Biochemist: The target is a flavohemoprotein from Gammaproteobacteria: MNQHNLEIFNRSLQRVTSSPAFFDCFYDNFINQSDEISRFFKNRDMAQLKKKLRETLFMLAETAEGRPGLTLYIEMLGRIHKRLNVQRKHFNMWEEALLEAVKIYDDEYDDEVLAAWLYVIDEVIETMFSALEEARLKAS

The starting nanobody is: DVQLQASGGGSVQAGGSLRLSCVASQNDIFKAAAGWYRQVPGSQRERVALIVLDRITYAGSVEGRFTISRDNAKNSIYLQMNNLKPEDSAVYYCRAWADRTYWGQGTQVTVSS

Predicted structure:
């Protein structure tokens, strides 16, 4: 794990989450991408989802120290998303919505901030996707 | 409107090599981050290689055999694929992260035993 990218990610995370609207912006961006995405969130407690996403992002800021429980947590999230029939295209749409919200709310946004966020969240997506594919193969 | 054009796919026997290219229609599209993904019919797209600024990551299944590179002067990224195996057969897609995320249309790679 690159410590420099984690430091940039953590500073950017601190900046964007200082605005209470950041998570609203993210979910608006994500849910409005398609009716399919919107249906995943029908009847969901949005305040709880924002809280959980915030907690996950701050846990990712600690990834440089190789926390073993974080990998298992992300793998469990992947299995939960399998039950909801979430596919890689939906993870990609999630990533795009998150990066757009960062661009809007980080007043120091630049190519290094983009790279740092991608460095962190692409590995989360790969970990969740790997767990999703492992669960699918076991169920067959 | 930004377009990514992937090329260089084709048919090759196991053990052979191919070089994929992806050209962007505008400057600075690959500056921050770019990658290659592949998809076998009936499966989901998987990441093969990622370049973020000066850092490169590969999927474990291709490490040591594939090399991603970037040429900012030509608005291009490449994937050199050596020692190809039948399980490398897939449609390969380039991806860029710039003002937003862009995907190429794909190029087919077929590796026969």
């Amino acid at each position: 794990m690159n410590q420099h990218n984690l430091e940039i990610f953590n500073r950017s995370l601190q900046r964007v989450t200082s605005s209470p609207a950041f998570f609203d912006c993210f979910y608006d961006n994500f849910i409005n991408q398609s009716d399919e995405i919107s249906r995943f969130f029908k009847n969901r407690d949005m305040a709880q989802l924002k809280k959980k996403l915030r907690e996950t992002l701050f846990m990712l800021a600690e990834t440089a120290e190789g926390r073993p429980g974080l990998t298992l947590y992300i793998e469990m999230l992947g299995r939960i998303h399998k039950r909801l029939n979430v596919q890689r295209k939906h993870f990609n749409m999630w990533e795009e919505a998150l990066l757009e919200a960062v661009k809007i709310y980080d007043d120091e946004y630049d190519d290094e901030v983009l790279a740092a966020w991608l460095y962190v969240i692409d590995e989360v997506i790969e970990t969740m996707f790997s767990a999703l594919e492992e669960a699918r193969l076991k169920a067959s | 409107d930004v377009q990514l054009q992937a090329s260089g796919g084709g048919s090759v026997q196991a053990g052979g090599s191919l070089r994929l290219s992806c050209v962007a229609s505008q400057n600075d599209i690959f500056k921050a981050a770019a990658g290659w993904y592949r998809q076998v019919p009936g499966s989901q797209r998987e990441r093969v290689a990622l370049i973020v600024l000066d850092r490169i990551t590969y999927a474990g299944s291709v490490e040591g055999r594939f090399t991603i590179s970037r040429d900012n002067a030509k608005n291009s990224i490449y994937l050199q694929m050596n020692n190809l195996k039948p399980e490398d057969s897939a449609v390969y897609y380039c991806r860029a992260w710039a003002d937003r995320t862009y995907w190429g249309q794909g190029t087919q790679v077929t590796v026969s035993s």

Structural biologist: Nothing here has been made or measured, so every structure and binding effect is a prediction.

Biochemist: Numbering sequentially along each chain, what does the nanobody swap p.Thr57Val do?

Structural biologist: Thr57, in CDR2, has no lasting contact with the target. Predicted binding is reduced. Valine makes none either, and although the binder's Gln44 and Trp97 gain packing, the contacts don't explain the loss. The starting design remains the parent.

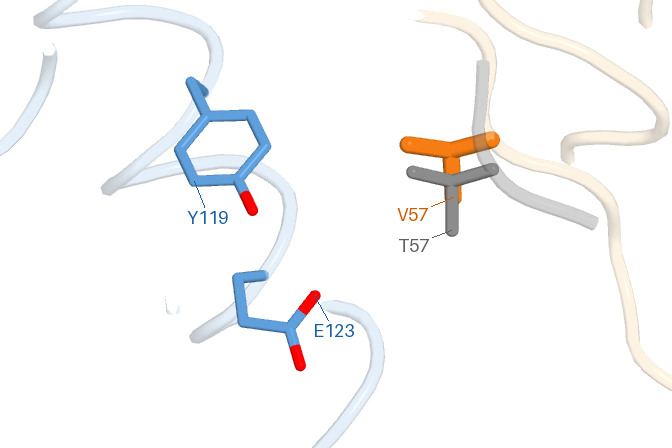
The p.Thr57Val swap near target Tyr119 and Glu123, with the old side chain gray, the new one orange and target residues blue. These views use one predicted model apiece and draw its polar contacts as dashes; only those that persist from model to model count as bonds in the text.

Biochemist: What about p.Leu53Ile?

Structural biologist: Leu53, also in CDR2, rests against the target's Glu112 and Ala115. This mutant is expected to be a weaker binder, so leucine stays. It has no reliable placement on the target; perhaps branching closer to the backbone spoils the fit against the helix.

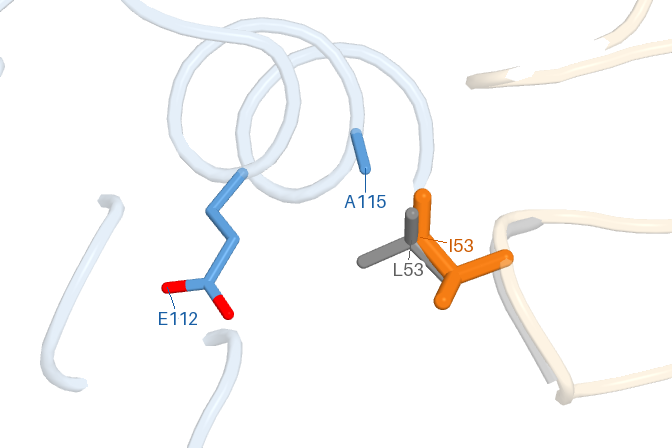
The p.Leu53Ile mutant laid onto the parent's pose, with target Glu112 and Ala115.

Biochemist: And p.Arg55Ser?

Structural biologist: Arg55 of CDR2 only grazes the target's Asn2 and Asn5. Predicted binding is improved, and this mutant becomes the parent. Serine has no consistent contact here, so the benefit may come from removing a long, flexible side chain that contributes little.

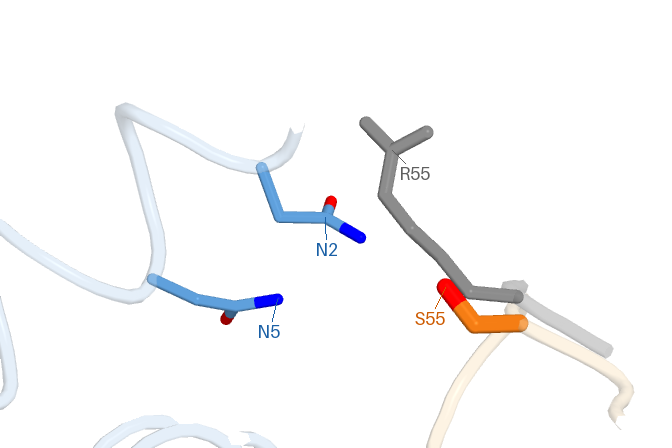
The p.Arg55Ser swap beside target Asn2 and Asn5.

Biochemist: How does p.Ala33Tyr fare?

Structural biologist: Ala33, in CDR1, just brushes the target's Leu118. The mutant is expected to be a much weaker binder and is dropped. Its binding arrangement is uncertain, and a plausible reason is that the ring has no room where a methyl group fits.

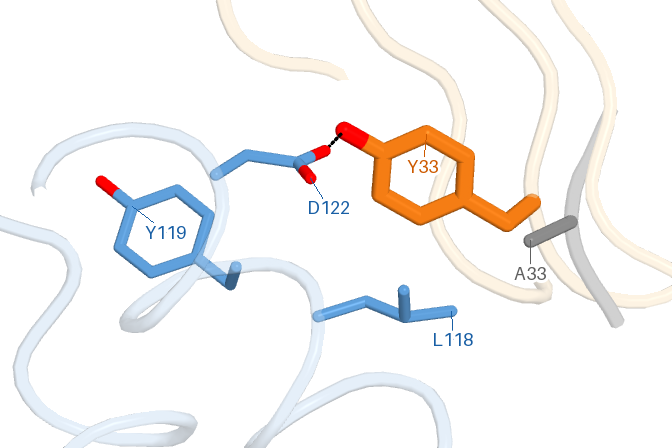
The p.Ala33Tyr swap with target Leu118, Tyr119 and Asp122.

Biochemist: What happens with p.Val52Leu?

Structural biologist: Val52 in CDR2 sits against the target's Ala115. With leucine, predicted binding is improved, giving a new parent. The side chain now meets the target's Leu118 and Tyr119 instead, hydrophobic partners that may suit it well.

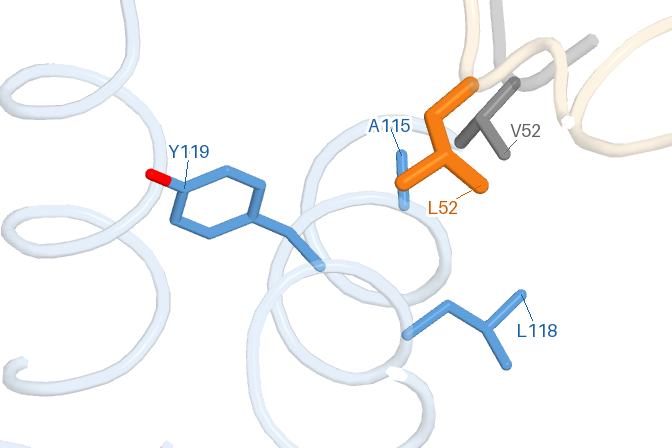
The p.Val52Leu swap with target Ala115, Leu118 and Tyr119.

Biochemist: And p.Trp97His, in CDR3?

Structural biologist: Trp97 hydrogen-bonds to the target's Glu95 and lies against its Leu118. Predicted binding is reduced, so we keep tryptophan. Histidine holds the Leu118 contact but loses the hydrogen bond, probably because the smaller ring cannot reach both.

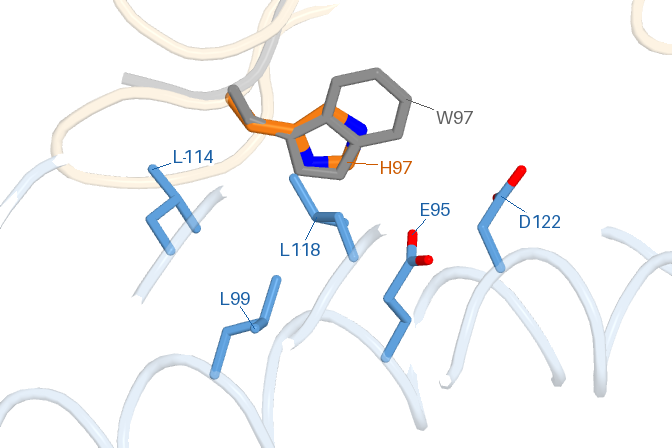
The p.Trp97His swap among target Glu95, Leu99, Leu114, Leu118 and Asp122.

Biochemist: What does p.Arg95Leu do?

Structural biologist: Arg95, in CDR3, forms a salt bridge with the target's Glu95. This mutant is expected to be a far weaker binder, and the parent stands. No dependable pose emerges. Leucine offers neither arginine's charge nor its hydrogen bonds, which likely matters against an acidic surface.

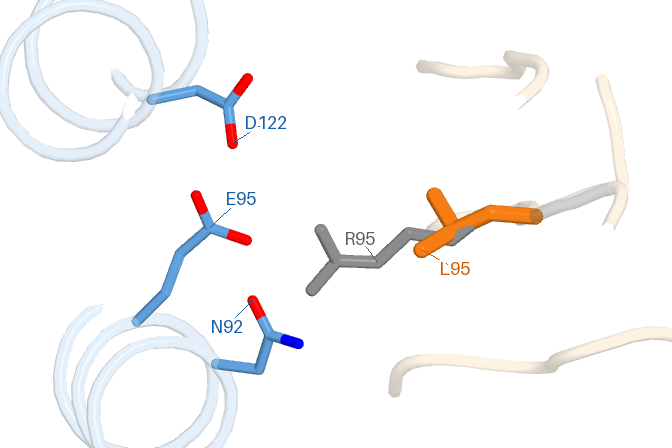
The p.Arg95Leu mutant laid onto the parent's pose, with target Asn92, Glu95 and Asp122.

Biochemist: How about p.Leu52Tyr?

Structural biologist: The parent's Leu52 contacts the target's Leu118 and Tyr119. Predicted binding is essentially unchanged, so leucine is retained. Tyrosine keeps those contacts and hydrogen-bonds to the target's Asp122. The binder's Gln44, Leu50 and Arg95 also gain interactions, yet the extra contacts bring no clear benefit.

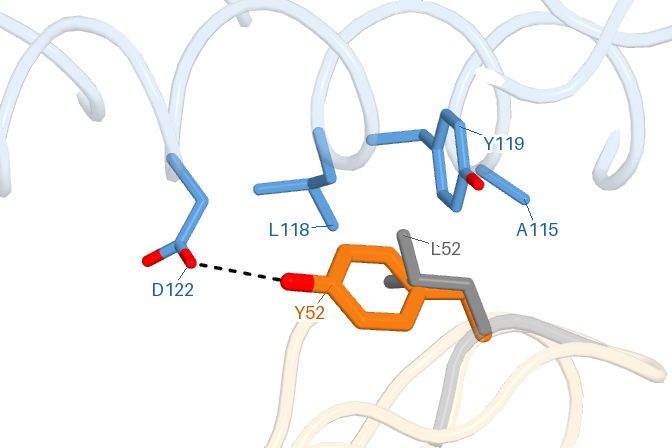
The p.Leu52Tyr swap with target Ala115, Leu118, Tyr119 and Asp122.

Biochemist: And p.Arg95Ile?

Structural biologist: This replaces the arginine paired with the target's Glu95. The mutant is expected to be a weaker binder and is set aside. Isoleucine finds no stable partner. The binder's Leu50 gains contact with the target's Asp122, but its Arg47 loses a salt bridge to Glu123. Losing these charge pairs is the likely cost.

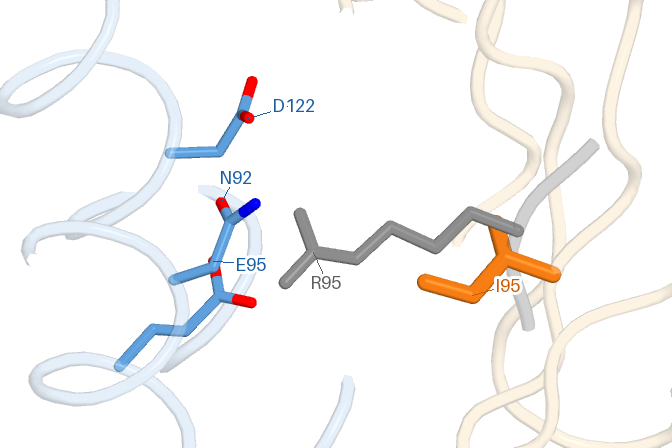
The p.Arg95Ile swap with target Asn92, Glu95 and Asp122.

Biochemist: What comes of p.Asp99Leu?

Structural biologist: In this parent, Asp99 of CDR3 lightly touches the target's Glu100 and Lys103. Predicted binding is reduced, so aspartate stays. Leucine merely skims Lys103. A negative charge may be useful near that lysine, though such faint contacts leave the reason open.

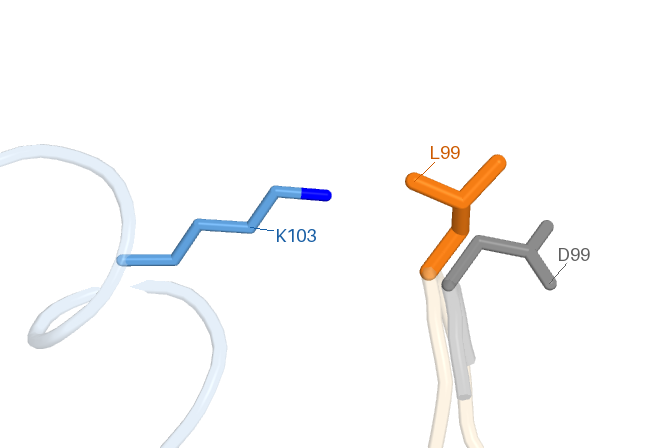
The p.Asp99Leu swap beside target Lys103.

Biochemist: What about p.Leu52Ala?

Structural biologist: Leu52 still lies against the target's Leu118 and Tyr119. The mutant is expected to be a stronger binder and takes over as parent. Alanine contacts the target's Ala115, while the binder's Leu50 now packs against Leu118 and Asp122. The binder's Gln44 gains a hydrogen bond to the target's Gln87, and its Arg45 loses a backbone hydrogen bond to Arg88. The nanobody may settle differently, but size alone can't be the reason, since both alanine and leucine do better than valine.

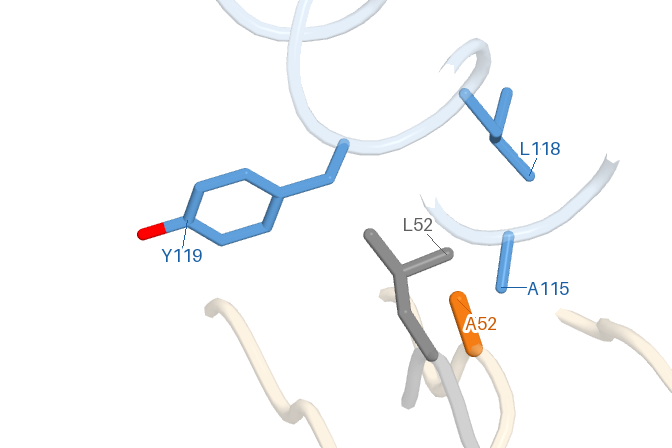
The p.Leu52Ala swap with target Ala115, Leu118 and Tyr119.

Biochemist: How does p.Arg95Lys compare?

Structural biologist: Arg95 now forms salt bridges with the target's Glu95 and Glu96 and touches its Asn92. Predicted binding is greatly reduced, and arginine stays. Lysine keeps only the Glu95 bridge. The binder's Arg45 regains its backbone bond, but Leu50 and Ser55 lose packing. Charge alone seems insufficient, and arginine's broad guanidinium group is probably what spans the glutamates.

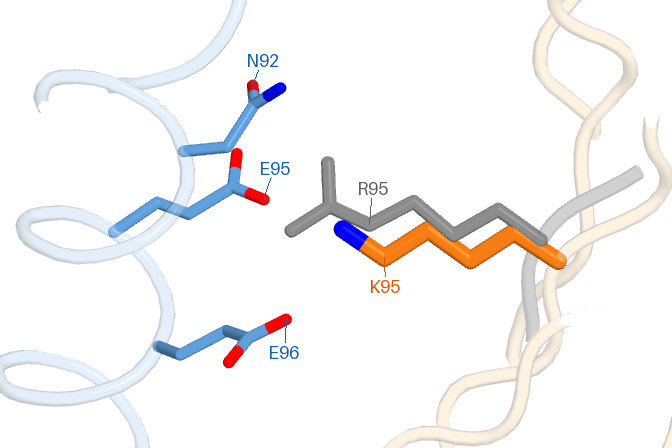
The p.Arg95Lys swap with target Asn92, Glu95 and Glu96.

Biochemist: And p.Ser55Ile?

Structural biologist: In the current parent, Ser55 hydrogen-bonds to the target's Asn5 and touches its Tyr119. The mutant is expected to be a weaker binder, so serine is kept. Isoleucine contacts Asn2 and Tyr119 but cannot make that hydrogen bond. Taken with the arginine result, this suggests a site suited to something small and polar.

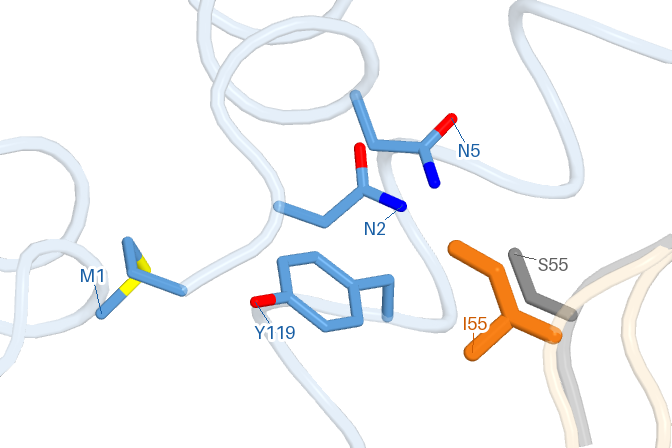
The p.Ser55Ile swap with target Met1, Asn2, Asn5 and Tyr119.

Biochemist: What does p.Thr101Gln do?

Structural biologist: Thr101, in CDR3, leans on the target's Glu96. Predicted binding is sharply reduced, and the parent stands. Glutamine still touches Glu96, but the binder's Arg95 loses its salt bridge there and Trp97 stops packing against Glu95. The binder's Gln44 also loses its hydrogen bond to Gln87, while Arg45 regains its backbone bond. The longer side chain may disturb its CDR3 neighbors.

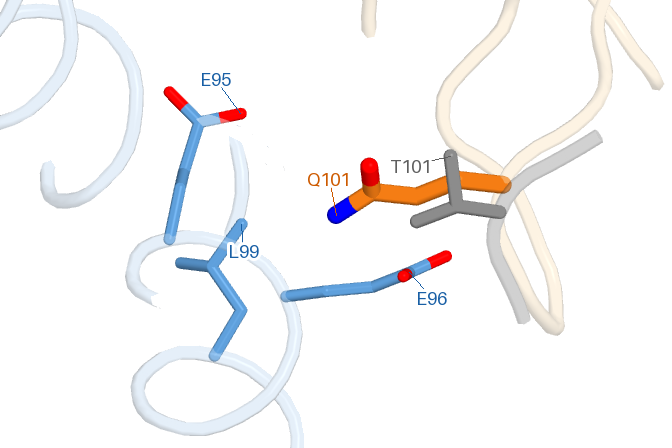
The p.Thr101Gln swap with target Glu95, Glu96 and Leu99.

Biochemist: How about p.Leu53Arg?

Structural biologist: Leu53 now nestles against the target's Asp111, Glu112 and Ala115. This mutant is expected to be a much weaker binder and is not kept. Arginine makes a salt bridge with Glu112 but gives up the other contacts, and the binder's Asp99 loses its backbone hydrogen bond to the target's Lys103. The new charge pair apparently cannot replace leucine's fit.

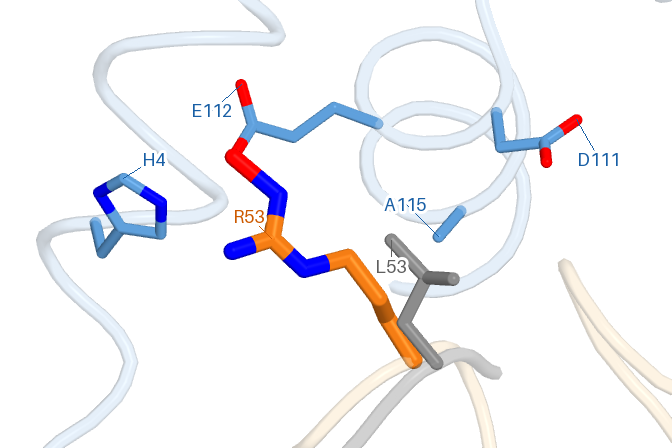
The p.Leu53Arg swap with target His4, Asp111, Glu112 and Ala115.

Biochemist: And p.Leu53Phe?

Structural biologist: This replaces the same leucine against the target's Asp111, Glu112 and Ala115. Predicted binding is greatly reduced, so leucine remains. The mutant cannot be placed with confidence. Since isoleucine and arginine also lose ground, leucine's particular shape seems to matter more than hydrophobicity alone.

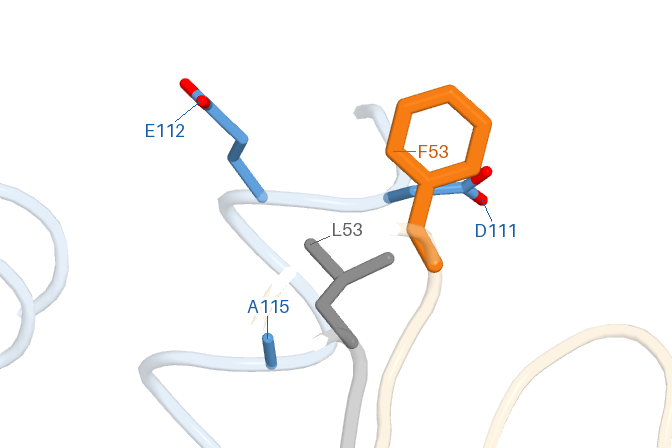
The p.Leu53Phe swap with target Asp111, Glu112 and Ala115.

Biochemist: Which design is best overall?

Structural biologist: The one carrying p.Val52Ala and p.Arg55Ser. It has a confidently modelled interface and is expected to be a far stronger binder than the starting nanobody. Its sequence is: DVQLQASGGGSVQAGGSLRLSCVASQNDIFKAAAGWYRQVPGSQRERVALIALDSITYAGSVEGRFTISRDNAKNSIYLQMNNLKPEDSAVYYCRAWADRTYWGQGTQVTVSS

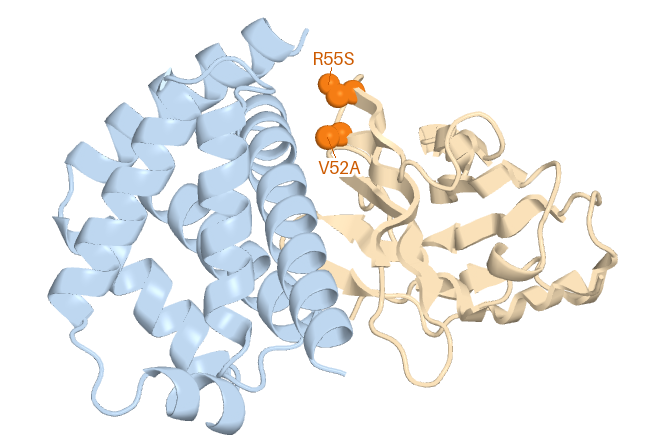
The final complex, with the target pale blue, the binder pale orange and side chains that differ from the start as orange spheres.

Biochemist: So what does this target want from a binder?

Structural biologist: The predictions favor a close fit to a largely acidic, helical face. In CDR3, that means Arg95 pairing with the target's Glu95 and Glu96, Trp97 reaching both Glu95 and Leu118, compact Thr101 beside Glu96, and Asp99 near Lys103. In CDR2, they favor Ala52 against the target's Ala115, Leu53 against Asp111, Glu112 and Ala115, and small, polar Ser55 at Asn5.

The binder's Lys31 and Arg47 add salt bridges, to Asp111 and to Asp122 and Glu123 respectively, while its Ala32, Gln44 and Leu50 add packing, though none of these is varied here.

The predictions argue against bulk at binder positions 33, 55 and 101, hydrophobic replacements at 57, 95 and 99, and even similar-looking substitutes for Leu53, Arg95 or Trp97. An added salt bridge or hydrogen bond does not by itself improve predicted binding.